Fitting an antibody to an acidic patch of dihydrolipoamide acyltransferase

How does an antibody grip a surface that is both charged and greasy? This site on bacterial dihydrolipoamide acyltransferase mixes glutamates and aspartates with exposed hydrophobic side chains and stretches of beta strand. Polar groups give up water when they are buried, so a binder has to offer them new partners while covering the oily spots in between.

The target: MATEIRIPKLGMSATEMTLVEWMFGDGEEVAKGDVIYTVETDKSTTEIEAQASGTIHPTGEEGKVYKVGDLIGTID

The starting antibody Fv: VH: QVQLVQSGGEVKKPGASVKVSCKASGYTFTNHLISWVRQAPGQGLEWMGWIRTYSGSTKYAQKVQGRVSMTIDTHTSTANMELRSLRSDDTAVYYCAKPGDNGRRTRLGDYMGVWGQGTTVTVSS VL: DVVMTQSPLSLPVTLGQPASISCRSSQSLEDLLGITLLSWFQQRPGQSPRRLIYKLSNRDSGVPDRFSGSGSGTDFTLKISRVEAEDVGVYYCMQTLQGLPTFGGGTKVEIK

Predicted structure:
Amino acid sequence: MATEIRIPKLGMSATEMTLVEWMFGDGEEVAKGDVIYTVETDKSTTEIEAQASGTIHPTGEEGKVYKVGDLIGTID
Amino acid sequence: QVQLVQSGGEVKKPGASVKVSCKASGYTFTNHLISWVRQAPGQGLEWMGWIRTYSGSTKYAQKVQGRVSMTIDTHTSTANMELRSLRSDDTAVYYCAKPGDNGRRTRLGDYMGVWGQGTTVTVSS
Amino acid sequence: DVVMTQSPLSLPVTLGQPASISCRSSQSLEDLLGITLLSWFQQRPGQSPRRLIYKLSNRDSGVPDRFSGSGSGTDFTLKISRVEAEDVGVYYCMQTLQGLPTFGGGTKVEIK
């Protein structure tokens, strides 16, 4: 089963975040708890961990603004 | 057994370039970034930039932007920093550093946990 | 850029007594998950810097437990509970918010 990677709800009022950087490329293996990407709001950058182990497939574009809940990849 | 071993000291004239190398051993080189920091005589630490060894992406400090190039060679586990158009105020000890954790990818809270021995670059006419 | 301001610039200490070094940032160093992106470094005379503390209060391996980091928001402290002769050197704080490191100006610790 594939696990969806979606922009998380962080903090009280943030509804949008910039996807800054992927730490893994398409087809790489990740383990649950690995930092797999970073997001930025205002002046804060936050690391986001993998929620599952498996093969990562990033689809979100670095530097693009996304809304909370937007799909940005999968872990298969 | 984790080590960063830097190239030897250099004396350069203004206008020249210098390339400092940093050879890594004892960990998976492509999991991490390499930071470059310099220290002028009697001064504090100044971050110059970093390079992510798994992607080759870089960030440079504004003060050296346009004069610095950071590169990697994954075959030899070596990071290189080139500083061009040298000026006398580039005289410093240049350090490479890596995160302390040997994990899978660099974390924001874990910069510069392991340091090279430093490379003295002297720029004089 | 995030500005890091250290005080004092010079700190004469007595062997066996406690010491505190202050670092203040121009903005909060907490990320959205509450992680504080502050590190402390020691540079002994003639040596490379050595990291002591990362993520505010985590000691690196091999760092004596007399070193502790604390603080919140924009105010941070490195404490040495009992100063030893080997603690002479310059201490730096550093932030890594947004992956853009900046250092404090340093605090020189000397034995009286």
């Amino acid at each position: 089963m594939a696990t969806e990677i979606r922009i998380p709800k962080l903090g009280m009022s943030a509804t949008e975040m910039t996807l800054v950087e992927w730490m893994f490329g398409d087809g790489e293996e990740v383990a649950k708890g690995d930092v797999i990407y970073t997001v930025e709001t205002d002046k804060s950058t936050t690391e986001i961990e993998a929620q599952a182990s498996g093969t990562i497939h990033p689809t979100g574009e670095e530097g693009k603004v996304y809304k909370v809940g937007d799909l940005i990849g999968t872990i298969d | 057994q984790v080590q960063l071993v830097q190239s030897g000291g250099e004396v350069k004239k203004p206008g020249a370039s210098v390339k400092v190398s940093c050879k890594a051993s004892g960990y998976t080189f492509t999991n991490h970034l390499i930071s470059w920091v310099r220290q002028a005589p009697g001064q504090g630490l100044e971050w110059m930039g970093w390079i992510r060894t798994y992607s080759g992406s870089t960030k440079y400090a504004q003060k050296v932007q346009g004069r610095v190039s950071m590169t990697i060679d994954t075959h030899t586990s070596t990071a290189n920093m080139e500083l061009r158009s040298l000026r006398s105020d580039d005289t410093a000890v240049y350090y490479c550093a890596k995160p302390g954790d040997n994990g899978r990818r660099t974390r924001l809270g874990d910069y510069m946990g392991v340091w090279g021995q430093g490379t003295t670059v002297t720029v004089s006419s | 850029d995030v500005v890091m301001t250290q005080s004092p610039l010079s700190l004469p200490v007595t062997l066996g007594q406690p010491a505190s070094i202050s670092c203040r940032s121009s903005q909060s160093l907490e990320d959205l998950l509450g992680i504080t992106l502050l590190s402390w470094f020691q540079q002994r005379p003639g040596q490379s810097p050595r990291r002591l503390i990362y993520k505010l209060s985590n000691r690196d391996s091999g760092v004596p437990d007399r070193f502790s980091g604390s603080g919140s928001g924009t105010d941070f402290t490195l404490k040495i509970s009992r100063v030893e002769a080997e603690d002479v050197g310059v201490y730096y704080c550093m932030q890594t918010l947004q992956g853009l490191p900046t250092f404090g100006g340093g605090t020189k610790v000397e034995i009286k």

Every structure and change in binding here is a prediction, and none has been measured. Antibody residues are marked HC (heavy chain) or LC (light chain) and numbered sequentially along each chain; unmarked residues belong to the target. Each mutant is built on the best design so far, the template, and compared with it.

How does HC R105V + HC L108R + LC Q27Y + LC L33S change predicted binding? HC R105, in CDR-H3, pairs with E28, covers F24 and hydrogen-bonds to the M23 backbone. Its neighbor HC L108 lies against T45 and E47. In CDR-L1, LC Q27 grazes K43 and LC L33 touches T46.

Result: It is predicted to erode binding severely, and no reliable pose emerges. Losing a salt bridge and two leucine contacts at once may be too much.

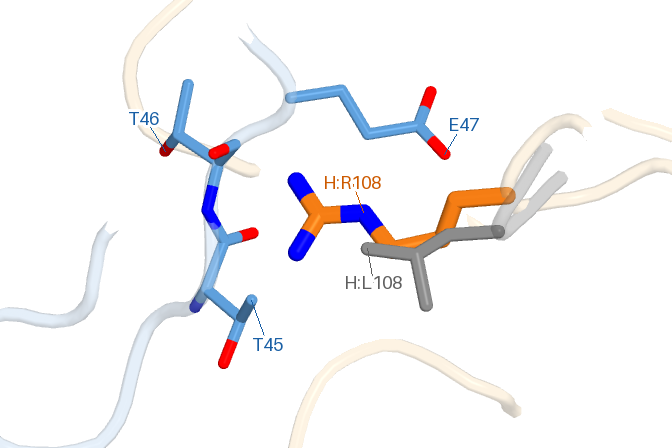
HC L108R overlaid on the template pose near T45, T46 and E47, with the old side chain gray, the new one orange and the target blue. Throughout, dashed lines are the polar contacts of just the one model drawn; the discussion ignores those that don't recur across predictions.

Is the antibody predicted to bind better with HC R107A + LC L32E? HC R107 reaches V35, the G33 backbone and the charge of E49. LC L32 rests on L10 and T46.

Result: No, predicted binding is worse. Alanine only brushes V35 and E47, while glutamate keeps the backbone hydrogen bond to T46 but loses L10. Both plausibly leave hydrophobic surface uncovered.

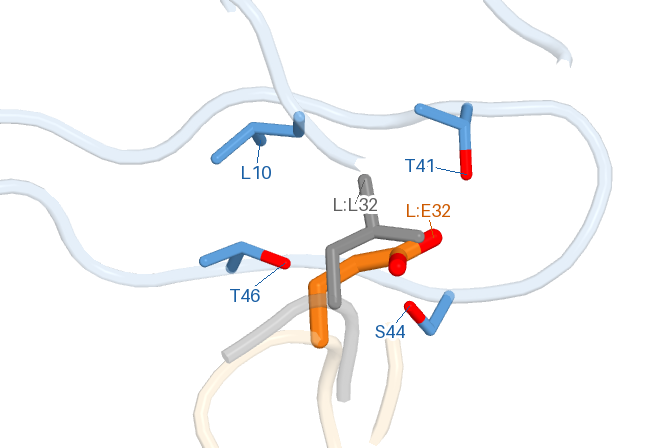
LC L32E beside L10, T41, S44 and T46.

Is HC R52S + HC R107F an improvement? HC R52, in CDR-H2, forms a salt bridge with E21 and leans on M23. HC R107 holds G33, V35 and E49.

Result: No, a large predicted step backward, with no trustworthy pose. Serine is too short to replace the bridge to E21, though this pair alone cannot assign blame.

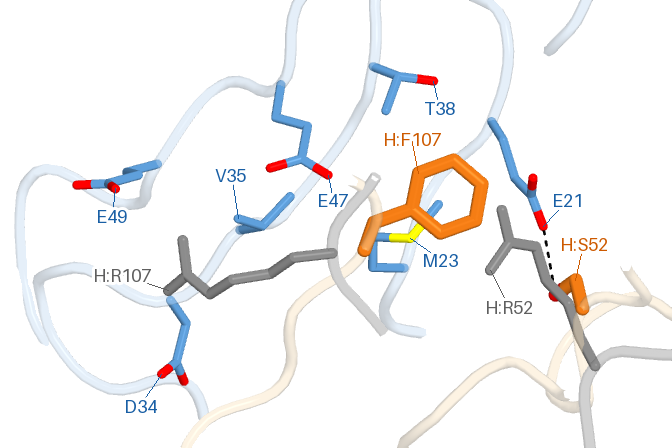
HC R52S and HC R107F with E21, M23, V35, E47 and E49.

Is HC R52M + HC R105Y + HC L108N + LC Q98R modelled as a stronger binder? The arginines pair with E21 and E28, HC L108 covers T45 and E47, and LC Q98 in CDR-L3 hydrogen-bonds to E40.

Result: No, it is predicted to be far weaker, and the model cannot place it confidently. Methionine and tyrosine offer bulk without charge, probably a poor exchange opposite two glutamates.

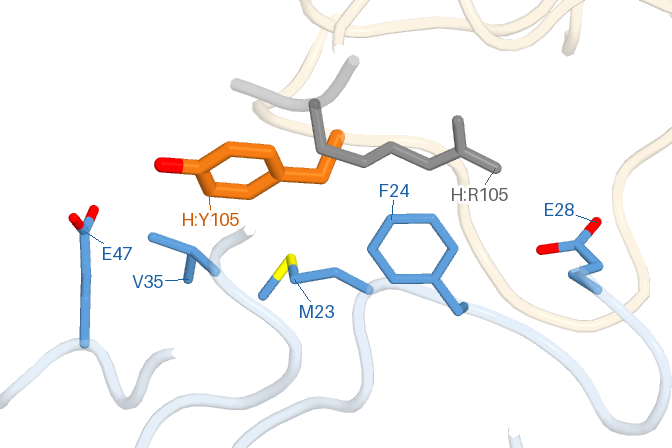
HC R105Y near M23, F24 and E28.

What does LC D31E + LC L97F do to computed binding? LC D31 sits against T46, and LC L97 just reaches K43.

Result: Predicted binding falls sharply, and the pose becomes uncertain. Both side chains grow, so crowding is possible, but such modest contacts do not explain the size of the loss.

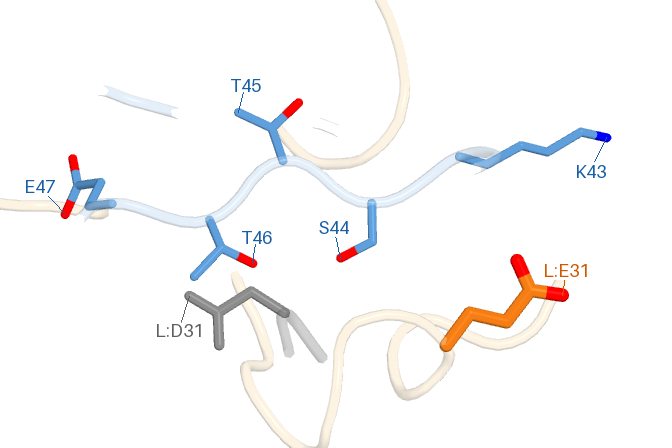
LC D31E overlaid on the template pose beside target residues K43 through E47.

Is HC Y54D + LC Q98V expected to bind better? HC Y54, in CDR-H2, hydrogen-bonds to E21, and LC Q98 to E40.

Result: No, worse in the prediction. Aspartate barely meets M23 and valine barely meets K43. HC R52 gains a bond to the W22 backbone, but HC R107 loses its bond to G33. An acid near E21 may add repulsion to these losses.

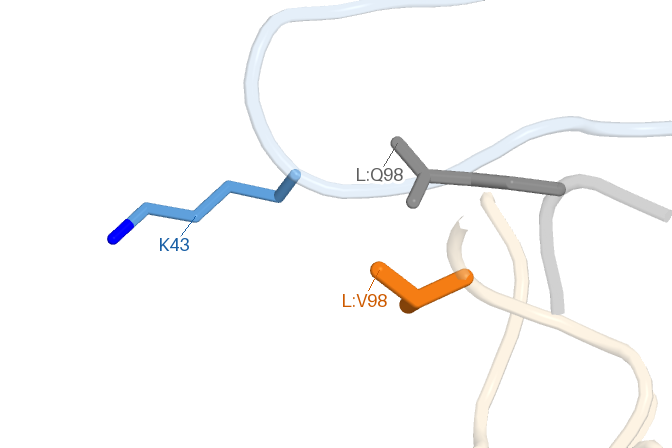
LC Q98V near K43, with the template overlaid on the new pose.

Does HC R107F + LC L97I improve on the template? HC R107 spans G33, V35 and E49, while LC L97 hardly touches K43.

Result: Yes, a predicted improvement, and this becomes the template. Phenylalanine settles on M23 and makes a backbone hydrogen bond to E47. Isoleucine packs against S44 and bonds backbone to backbone with T45. HC Y54 picks up the W22 backbone, and LC Q98 trades E40 for the D42 backbone. A closer fit along the strand seems to outweigh the lost salt bridge. The earlier collapse with HC R107F now points toward its partner, HC R52S.

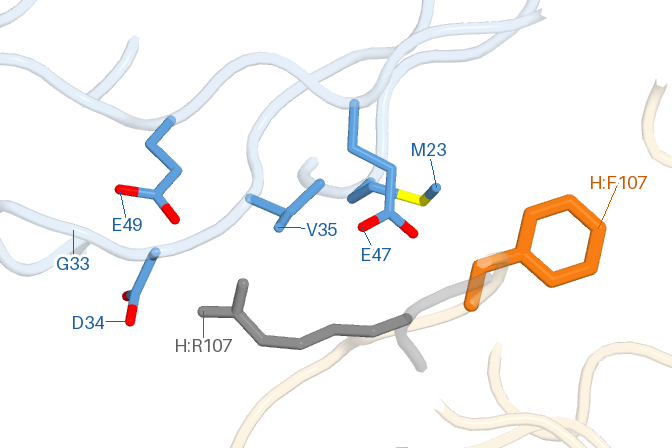
HC R107F among M23, G33, V35, E47 and E49.

Is HC R105I + LC D31A predicted to be a stronger binder? HC R105 contacts M23, F24 and E28, and LC D31 contacts T46.

Result: No, it is expected to be much weaker, with no dependable pose. Isoleucine could cover a greasy patch but cannot pair with E28. The alanine may contribute too.

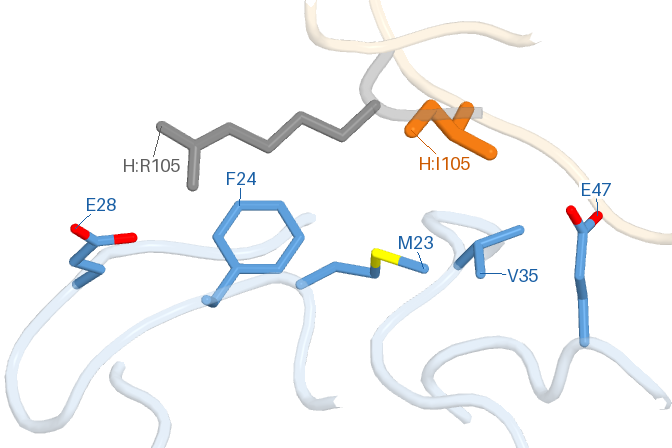
HC R105I near M23, F24 and E28.

How does HC Y54F + LC L32A affect modelled binding? HC Y54 touches M23 and hydrogen-bonds to E21 and the W22 backbone. LC L32 lies on L10 and T46.

Result: It leaves predicted binding about as is, so the template stays. Phenylalanine keeps M23, and alanine keeps L10, T46 and the backbone bond to T46. HC R104 gains F24, E29 and a salt bridge to D34, while LC Q98 loses D42. The hydroxyl and the full leucine look dispensable, unless gains mask their loss.

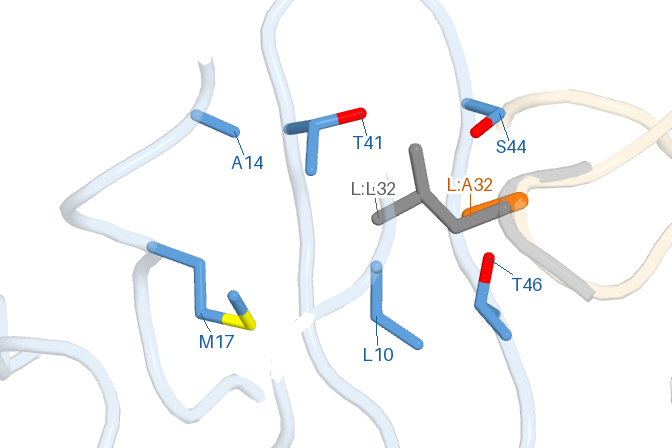
LC L32A beside L10, M17, T41 and T46.

Is the antibody expected to bind better with HC L108P + HC G109E + LC L33I + LC I97L? HC L108 makes a backbone bond to E47, which HC G109 grazes. LC L33 covers L10 and T46, and LC I97 holds S44 and T45.

Result: No, the prediction is far worse and gives no convincing pose. Proline has no backbone NH to donate, and the new glutamate would sit near E47. Either could disrupt the fit.

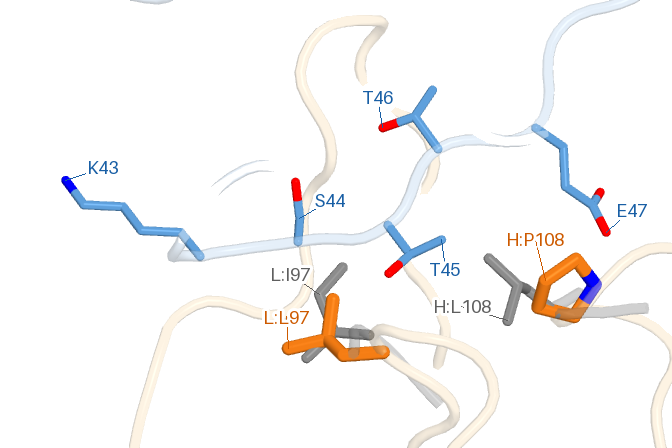
HC L108P and LC I97L overlaid on the template pose along K43 through E47.

Is HC L108W + LC I97T an improvement? Both original side chains line the same target strand, HC L108 at T45 and E47, LC I97 at S44 and T45.

Result: No, a big step backward in predicted binding. Tryptophan keeps E47 but loses T45, and threonine only skims K43. HC R105 stops packing against M23, and LC Q27 and LC Q98 lose bonds to the K43 and D42 backbone. The strand appears to need a closely matched aliphatic surface.

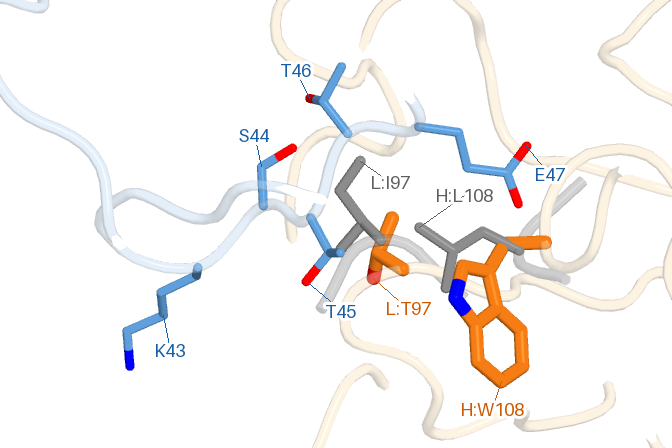
HC L108W and LC I97T beside S44, T45, T46 and E47.

Is HC T106S + HC F107N modelled as a stronger binder? HC T106 barely reaches E47, while HC F107 covers M23 and makes a backbone bond to E47.

Result: Yes, it is predicted to be stronger and becomes the template. Serine hydrogen-bonds to E47, and asparagine keeps the backbone bond while giving up M23. The new hydroxyl contact may be the gain; a ring at HC 107 is apparently optional.

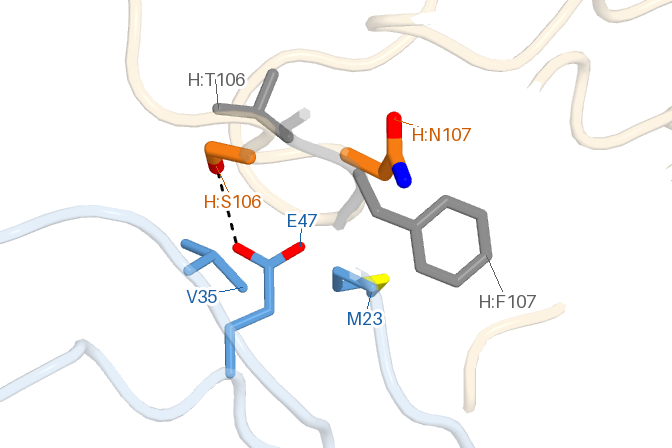
HC T106S and HC F107N with M23, V35 and E47.

What does HC Y54H + LC L32E do to computed binding? HC Y54 contacts E21 and M23, and LC L32 now covers L10, T41 and T46.

Result: It erodes predicted binding. Histidine only grazes W22 and E62. Glutamate keeps the leucine's contacts and adds a hydrogen bond to T41, but burying its charge may cost more than that bond repays. Lost packing on M23 could matter as well.

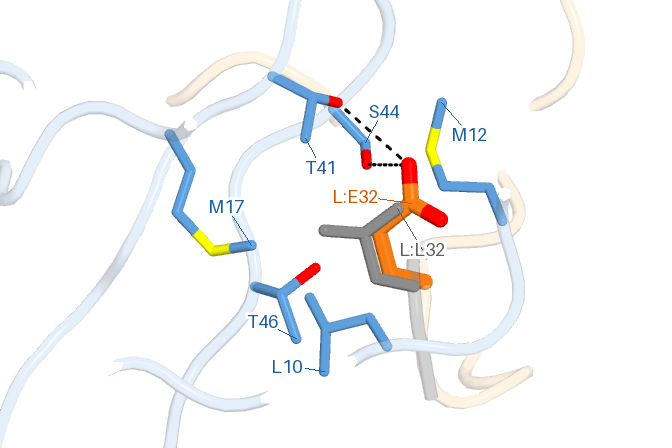
LC L32E among L10, T41, S44 and T46.

Is HC Y54F + HC N107F + HC G109S + HC Y111A predicted to bind better? HC Y54 touches E21 and M23, HC N107 bonds to E47 through its backbone, HC G109 grazes E47, and HC Y111 has no steady contact.

Result: Yes, predicted binding is better, and all four mutations enter the template. Both phenylalanines pack against M23, with HC F107 also reaching T38 and keeping its backbone bond. HC S109 gives E47 another hydrogen bond, while HC A111 stays off the target. Covering methionine while satisfying glutamate is a plausible explanation, though no mutation is isolated.

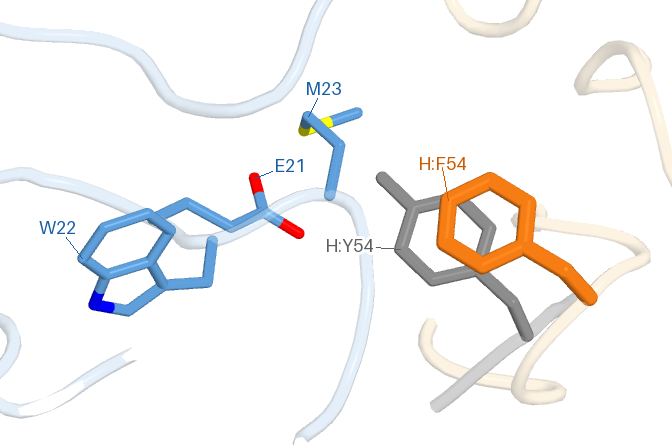
HC Y54F beside E21, W22 and M23.

Is HC F107R + LC D31S an improvement? HC F107 engages M23, T38 and E47, and LC D31 lies against T46.

Result: No, a large predicted setback. Arginine returns to G33, V35 and E49, abandoning the backbone bond to E47, and serine barely reaches T46. HC R104 loses its backbone bond to V35, and LC L32 loses T41. Reaching for E49 may pull CDR-H3 from its better position.

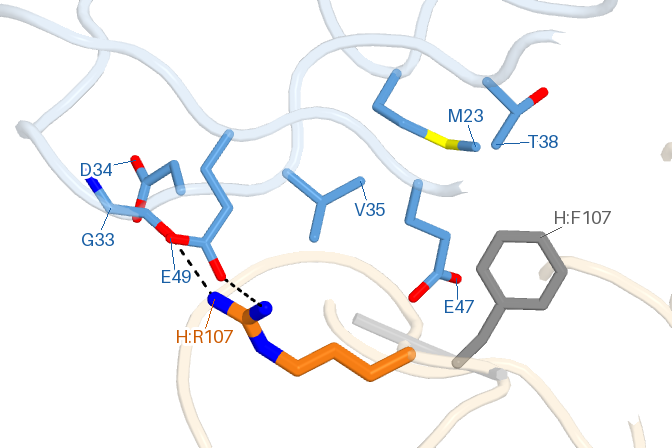
HC F107R with M23, G33, V35, T38, E47 and E49.

Is HC G103F + LC L37I expected to be a stronger binder? HC G103 has no steady target contact, and LC L37 only brushes T45.

Result: No, it is modelled as weaker. Neither new residue holds the target, so contacts explain little. Replacing glycine might restrict the shape of CDR-H3.

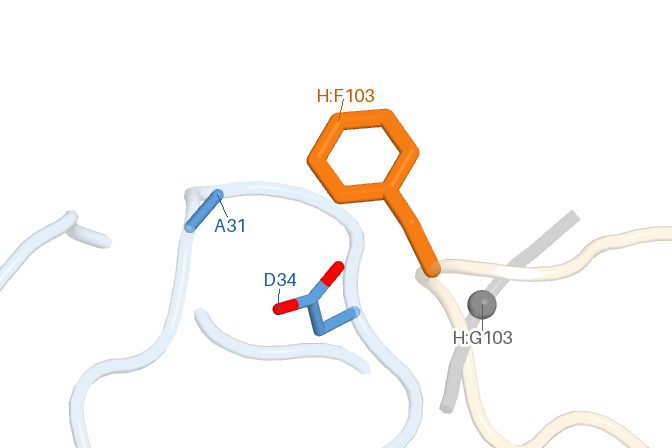
HC G103F near A31 and D34, with the template overlaid on the new pose.

How does HC R104K + HC R105M + HC F107R + LC L32H change modelled binding? HC R104 grips F24, E29, D34 and V35, and HC R105 holds M23, F24 and E28. HC F107 meets M23, T38 and E47, while LC L32 covers L10, T41 and T46.

Result: Predicted binding drops steeply, leaving no credible pose. Lysine keeps the charge but lacks arginine's flat hydrogen-bonding head, and methionine cannot pair with E28. With four contact residues changed, the blame cannot be divided.

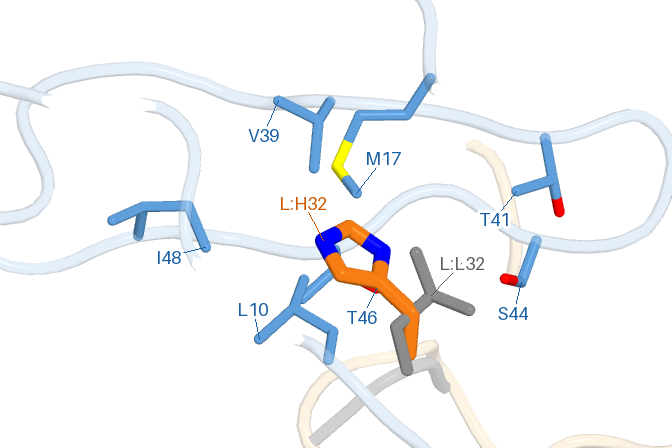
LC L32H overlaid on the template pose near L10, T41, S44 and T46.

The best design carries HC Y54F + HC T106S + HC R107F + HC G109S + HC Y111A + LC L97I. It has a confidently modelled interface and is predicted to bind far better than the starting antibody.

Its sequence: VH: QVQLVQSGGEVKKPGASVKVSCKASGYTFTNHLISWVRQAPGQGLEWMGWIRTFSGSTKYAQKVQGRVSMTIDTHTSTANMELRSLRSDDTAVYYCAKPGDNGRRSFLSDAMGVWGQGTTVTVSS VL: DVVMTQSPLSLPVTLGQPASISCRSSQSLEDLLGITLLSWFQQRPGQSPRRLIYKLSNRDSGVPDRFSGSGSGTDFTLKISRVEAEDVGVYYCMQTIQGLPTFGGGTKVEIK

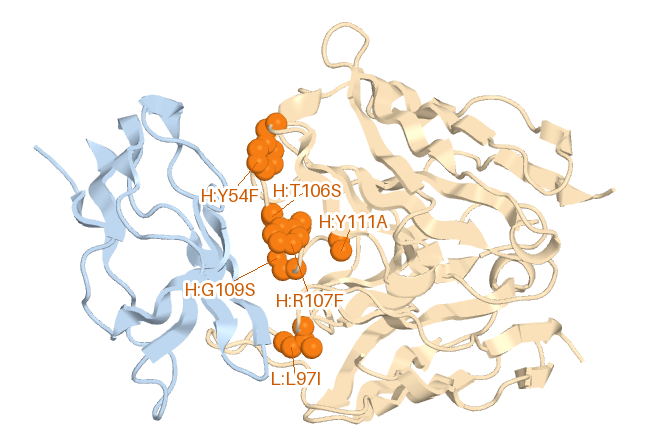
The final complex, with the target pale blue, the antibody pale orange and the mutated side chains as orange spheres.

So what does this target want? Mutations always came in groups, so the lessons rest on patterns. The predictions favor arginines at HC 52, HC 104 and HC 105, where they pair with E21, D34 and E28 while lying across M23 or F24. They favor aromatic cover for M23 from HC 54 and HC 107, although asparagine also serves at HC 107, where the backbone bond to E47 is the common thread. Small hydroxyl side chains at HC 106 and HC 109 supply further partners for E47.

Along S44 to E47, the predictions favor backbone hydrogen bonds backed by aliphatic side chains: leucine at HC 108, isoleucine at LC 97, and leucines at LC 32 and LC 33 that also reach L10, with alanine tolerated at LC 32. LC D31 is best kept, since every mutant changing it fares much worse. They argue against removing those three arginines, restoring arginine at HC 107, placing acids at HC 54 or LC 32, and putting bulky, polar or proline residues at HC 108.